Scientist: A phenylalanine on one of the target's helices lies amid the hydrophobic patch that this 71-residue minibinder covers. The target is a fimbrial operon regulator from Providencia, or possibly one domain of it.

Target sequence: MNSLCDKYTKNGIRNLFSKAIGKEINRLRKNRSMTGKELACLLDISQQQISRYECGVCNITVDNLIIILDILNVSVDEFFKKVYLNVFDSEEPEAKKFFNPFVLMDN

Starting binder: SEIEELKRRLRIHYGAARMFAAYFGPQDIEAVAEKPEPSEESIRRARNVARILENFLREGEEILEELEEAQ

Folding the sequences together gives this model.
């Protein structure tokens, strides 16, 4: 039995971030009408690895993220502000408390 | 108002910076600190994380300066 508190443990929060990061990469790529194969070629990695990044099922190295964002012409700060807003604006009210540092620090 | 928008920008900025640090800090900074002979690649990744964190700090300082001036 999984509770919402279990989802927002340290590992659950990392999983949530990985999915949100991947989703935003997918959105940015599609906005440029770029295929996953094209992005993979530019990164010199497999199309399956791009799919794994975009589905949030594996971690992206900071080096690959920098290259991806350069290809997609988005700064790192703009990217993470958008990712943060997407996660914070989620329809799950309890998700908001895991992104408020004062709530987490008080526990 | 301008002050409320600056407060909103600061909150979003801090949230984004924390998310970045929480995601890459354990992955790239701790990996270097824990290895007796970290590779050139892991040092480069740690340096990239540090550079991005420096950018977050600088941008946060700029927002704080604007907030002081708006008051």
């Amino acid at each position: 039995m999984n509770s919402l508190c279990d989802k927002y443990t340290k590992n659950g929060i990392r999983n949530l971030f990985s999915k949100a990061i991947g989703k935003e990469i997918n959105r940015l790529r599609k906005n440029r009408s770029m295929t996953g194969k094209e992005l993979a070629c530019l990164l010199d990695i497999s199309q399956q690895q791009i799919s794994r990044y975009e589905c949030g099922v594996c971690n992206i190295t900071v080096d690959n993220l920098i290259i991806i964002l350069d290809i997609l012409n988005v700064s790192v700060d703009e990217f993470f502000k958008k990712v943060y807003l997407n996660v914070f604006d989620s329809e799950e009210p309890e998700a908001k408390k895991f992104f408020n540092p004062f709530v987490l620090m008080d526990n | 108002s301008e002050i409320e928008e600056l407060k909103r920008r600061l909150r979003i900025h801090y949230g984004a910076a924390r998310m970045f640090a929480a995601y890459f800090g354990p992955q790239d900074i701790e990996a270097v600190a824990e290895k007796p002979e970290p590779s050139e690649e892991s040092i480069r990744r740690a340096r990239n994380v540090a550079r991005i964190l420096e950018n977050f700090l600088r941008e946060g300082e700029e927002i704080l300066e604007e907030l002081e001036e708006a008051q």

Colleague: That is the target's Phe80, which meets the binder's first helix, while the second helix crosses the target's Val62 and Asp63. All the structures and binding outcomes here are computed, not measured.

Scientist: The binder's Arg45, in the second helix, rests against that valine and aspartate. Does R45N make a better or a worse binder?

Colleague: A better one, by prediction, so it becomes the working design. Asn45 keeps both contacts and adds a hydrogen bond to the backbone of the target's Asp63, which may help seat the helix. Elsewhere, the binder's Arg18 trades the target's Pro101 for Phe98.

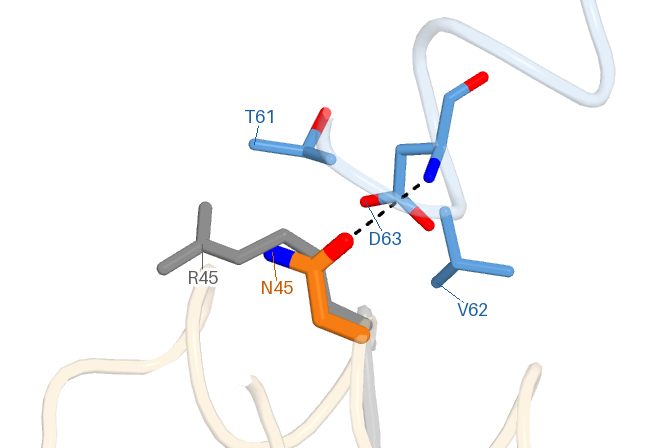
R45N beside the target's Val62 and Asp63, with the old side chain gray, the new one orange and target residues blue. These views use one predicted model apiece and draw its polar contacts as dashes; the text counts only contacts that most of the models share.

Scientist: Met19, in the binder's first helix, touches the target's Phe17, Phe80, Val83, Tyr84, Val87 and Phe99. Tell me if M19V compromises binding.

Colleague: It doesn't; predicted binding strengthens, and the edit is kept. Valine gives up the target's Val83 and Val87 but retains the aromatic neighbours, and the binder's Ala22 now meets the target's Phe17. A compact side chain may let the helix settle closer.

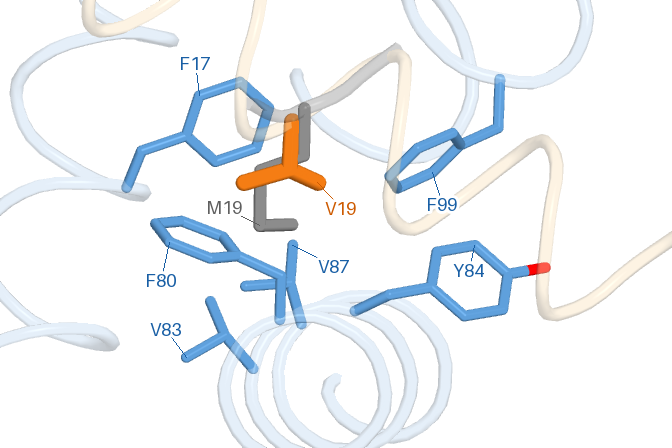
M19V among the target's Phe17, Phe80, Val83, Tyr84, Val87 and Phe99.

Scientist: A turn along, the binder's Tyr23 contacts the target's Ser18 and Ile21 and hydrogen-bonds with Arg14 and Ile60. Would you expect Y23T to destabilise the complex?

Colleague: No, stability likely stays the same, and the working design keeps tyrosine. Threonine holds only the contact with the target's Ile21. The contacts don't explain why losing the rest costs so little.

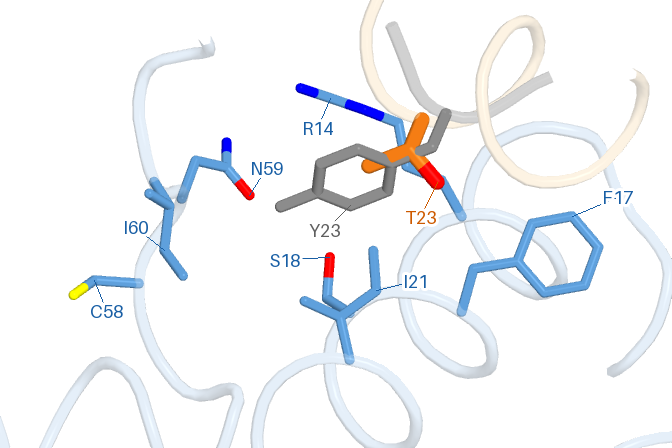
Y23T near the target's Arg14, Ser18, Ile21 and Ile60.

Scientist: Arg44, in the binder's second helix, forms a salt bridge with the target's Asp63. Would binding be better or worse after R44K?

Colleague: Neither; it is predicted to be similar, so arginine stays. Lysine keeps the positive charge but only grazes the aspartate, suggesting that this salt bridge is dispensable.

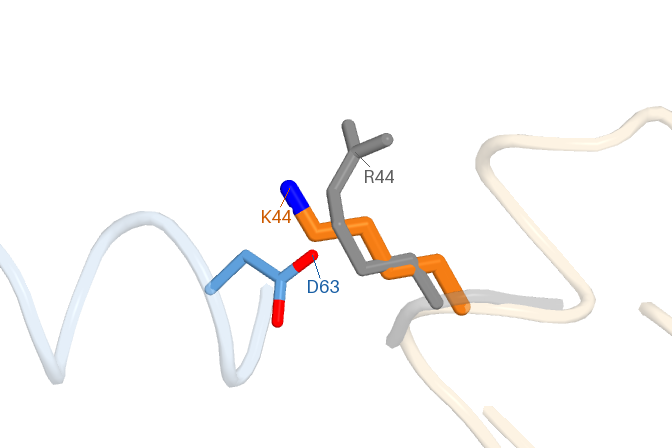
R44K beside the target's Asp63.

Scientist: Pro26, in the binder's first helix, has no lasting contact with the target. Does the P26K variant retain less affinity than the working design?

Colleague: No, its predicted affinity is about the same, and the edit is not adopted. Lysine just brushes the target's Arg14, probably too lightly for their like charges to matter.

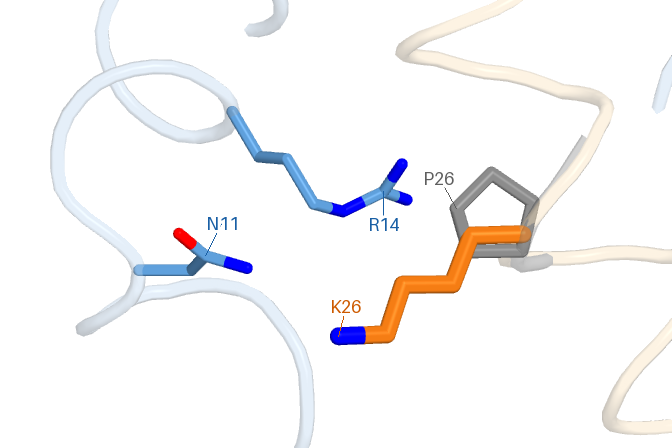
P26K near the target's Asn11 and Arg14.

Scientist: The binder's Asn45 touches the target's Val62 and Asp63, with that backbone hydrogen bond. Could you assess whether the reversal, N45R, makes a better or a worse binder?

Colleague: Neither; it is computed to be comparable, and asparagine stays. Arginine keeps both neighbours but loses the hydrogen bond. That tempers the earlier explanation: with Val19 in the binder, the bond seems to offer no clear advantage.

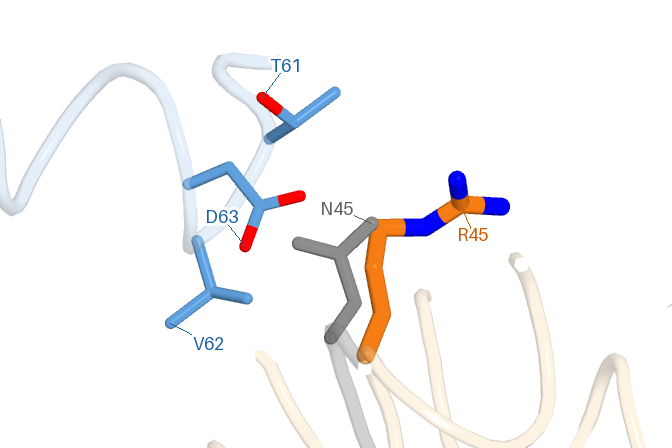
N45R beside the target's Thr61, Val62 and Asp63.

Scientist: Arg11, in the binder's first helix, hardly reaches the target's Tyr84. Does R11A compromise binding?

Colleague: No, modelled binding is intact, though the working design keeps arginine. Alanine makes similarly faint contact, so the long, charged side chain appears to add little.

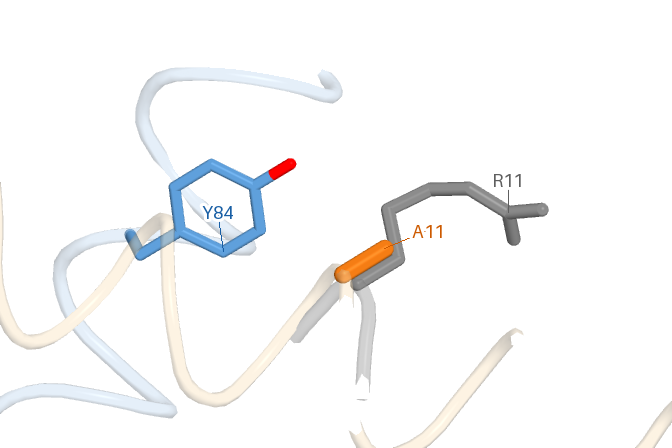
R11A near the target's Tyr84.

Scientist: Lys7, earlier in that binder helix, has no regular partner on the target. Would you expect K7R to destabilise the complex?

Colleague: No, the complex is likely stabilised, and Arg7 joins the working design. It has no regular partner either, and the binder's Tyr23 and Ile52 lose their links to the target's Arg14 and Val76, respectively. The contacts leave this gain unexplained.

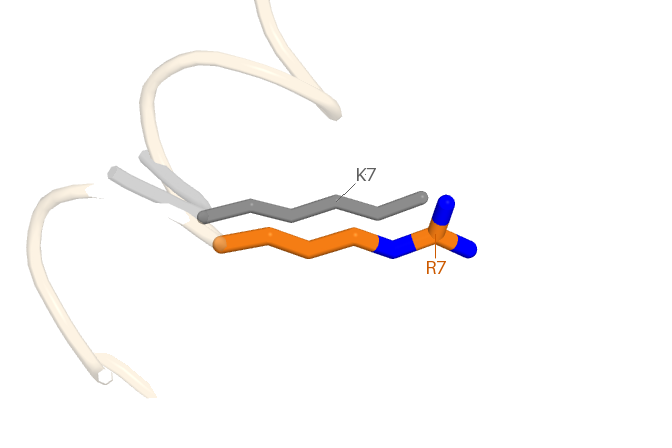
K7R on the binder, with no target residue close enough to be drawn.

Scientist: Gln27, also in the binder's first helix, lies against the target's Asn59 and hydrogen-bonds to the backbone of Ile60. Would binding be better or worse after Q27D?

Colleague: Worse, the predictions suggest, so glutamine stays. Aspartate loses the hydrogen bond and merely skims the target's Tyr8, Arg14 and Asn59. It is shorter and lacks glutamine's amide donor, which probably leaves it unable to engage that loop backbone.

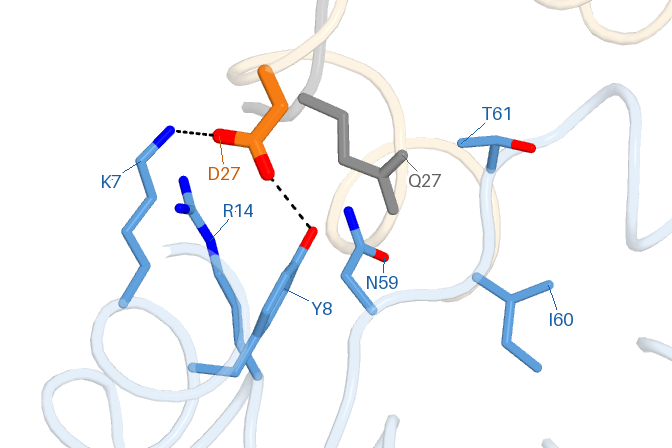
Q27D near the target's Tyr8, Arg14, Asn59 and Ile60.

Scientist: Back to the binder's Arg11 and its glancing contact with the target's Tyr84. Does the R11M variant retain less affinity than the working design?

Colleague: Yes, it is predicted to retain less, and is set aside. Methionine reaches the target's Asn100, while the binder's Ile12, Arg18 and Val19 lose close contact with the target's Tyr84, Phe98 and Phe99, respectively. Since alanine is tolerated, the cost probably comes from methionine disturbing its neighbours rather than from the missing charge.

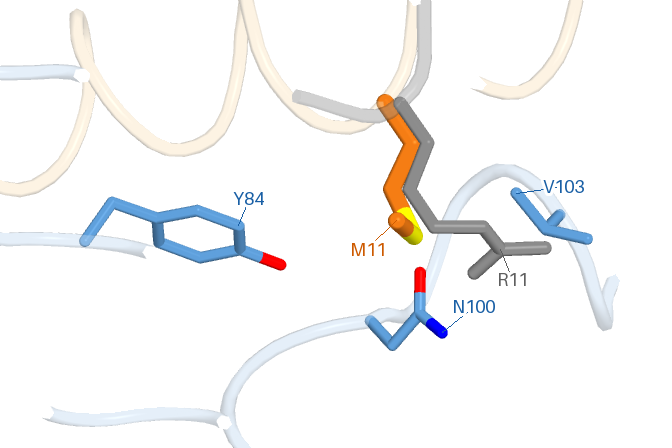
R11M near the target's Tyr84, Asn100 and Val103.

Scientist: Gly15, in the binder's first helix, lightly touches the target's Tyr84 and Phe99. Is G15I expected to increase affinity?

Colleague: No; a large decrease is expected, and glycine stays. Isoleucine presses against both rings, but the binder's Ile12 loses the target's Tyr84 and Leu85. The added bulk may prop the helix away from the surface.

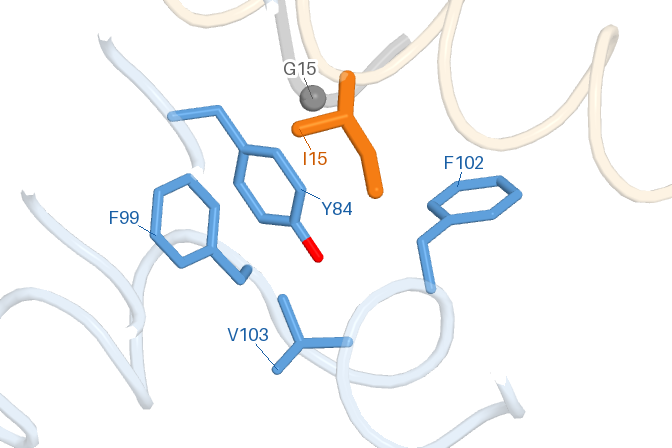
G15I beside the target's Tyr84, Phe99, Phe102 and Val103.

Scientist: Next door, the binder's Ala16 sits against the target's Phe80 and Lys81. Does A16W make a better or a worse binder?

Colleague: A far worse one, as modelled, so alanine stays. Tryptophan keeps those partners and adds the target's Asp77 and Tyr84. More contact need not mean a better fit: the large ring probably crowds a space suited to a methyl group.

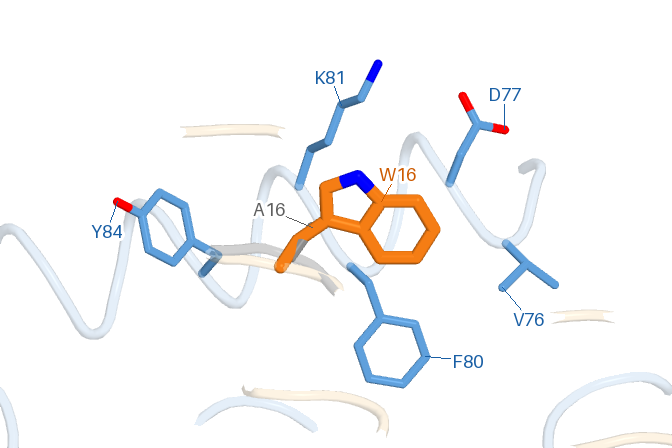
A16W among the target's Asp77, Phe80, Lys81 and Tyr84.

Scientist: Take that same alanine, against the target's Phe80 and Lys81. Tell me if A16V compromises binding.

Colleague: Yes, predicted binding is severely compromised, and the edit is dropped. Valine adds contact with the target's Tyr84, while the binder's Ile12 loses the target's Leu85. Even modest extra bulk seems too much here, and valine's lower helix propensity may add to the cost.

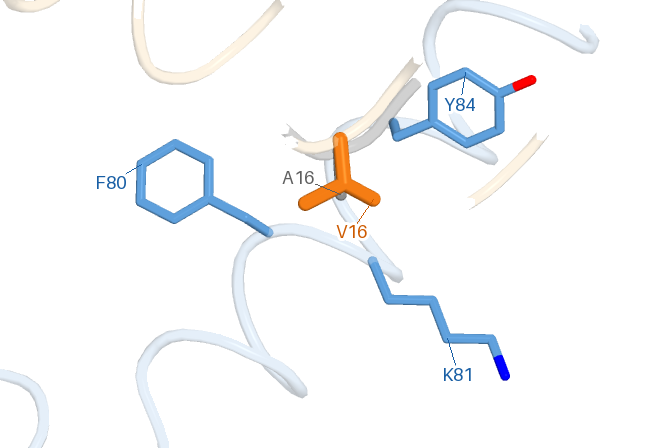
A16V beside the target's Phe80, Lys81 and Tyr84.

Scientist: Return to the binder's Gly15, just within reach of the target's Tyr84 and Phe99. Would you expect G15L to destabilise the complex?

Colleague: Yes, it is likely destabilised, so glycine remains. Leucine lies against both rings, and the binder's Ile12 again loses the target's Leu85. Crowding would fit both substitutions, with leucine perhaps costing less than isoleucine because it branches farther from the backbone.

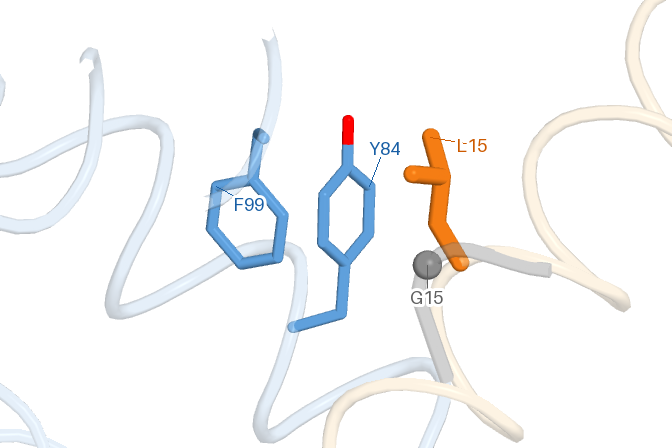
G15L beside the target's Tyr84 and Phe99.

Scientist: Phe20, in the binder's first helix, nestles among the target's Val62, Val76 and Phe80. Would binding be better or worse after F20Y?

Colleague: Far worse, by prediction, and phenylalanine is retained. Tyrosine still meets the target's Val62 and Phe80 but loses Val76. Its hydroxyl probably finds neither room nor a polar partner in these hydrophobic surroundings.

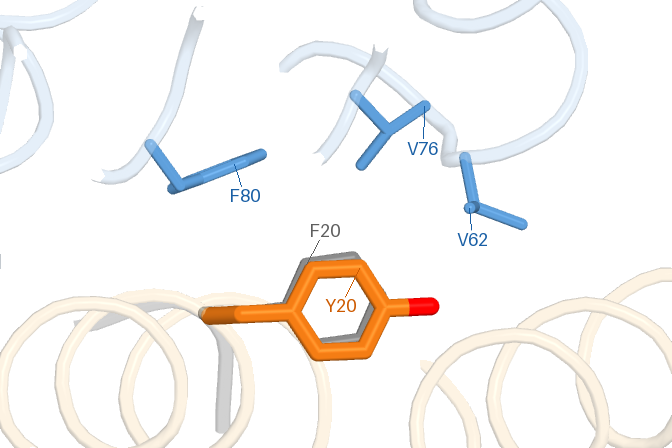
F20Y among the target's Val62, Val76 and Phe80.

Scientist: One turn on, the binder's Phe24 contacts the target's Thr61, Val62, Leu65 and Phe80. Is F24A expected to increase affinity?

Colleague: No; a decrease is expected, so the ring stays. Alanine keeps only a faint touch on the target's Val62, and the binder's Asn45 loses contact with that valine. Removing the ring likely leaves a hydrophobic hollow unfilled.

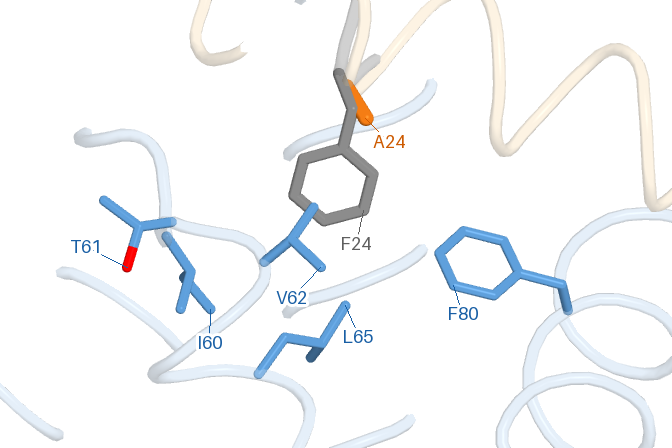
F24A among the target's Thr61, Val62, Leu65 and Phe80.

Scientist: Which design comes out best overall?

Colleague: The one carrying K7R+M19V+R45N. It is predicted to bind far better than the starting design, and its interface is modelled with confidence.

Final binder: SEIEELRRRLRIHYGAARVFAAYFGPQDIEAVAEKPEPSEESIRNARNVARILENFLREGEEILEELEEAQ

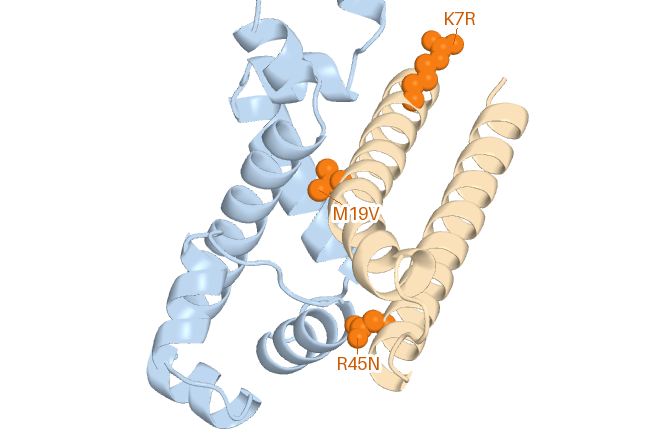
The whole final complex, with the target pale blue, the binder pale orange and the side chains changed by K7R+M19V+R45N as orange spheres.

Scientist: So what does this target want from a binder?

Colleague: The predictions favor a helix fitted closely over the target's Phe80 and Tyr84. On the binder, that means very small residues at Gly15 and Ala16, a compact hydrophobic one at Val19, and nonpolar rings at Phe20 and Phe24. At the edges, the binder's Ile12 covers the target's Leu85, and the binder's Gln27 offers an amide long enough to reach the backbone of the target's Ile60.

The second helix covers the target's Val62, Asp63 and Ile66. The binder's Asn45 suits that surface, though its advantage over arginine is uncertain, and its Arg7 is favored for no evident reason. Binder positions 23, 26 and 44 tolerate the substitutions tried.

The predictions argue against methionine at binder position 11, added bulk at 15 or 16, a hydroxyl on the ring at 20, removing the ring at 24, and a short acidic side chain at 27.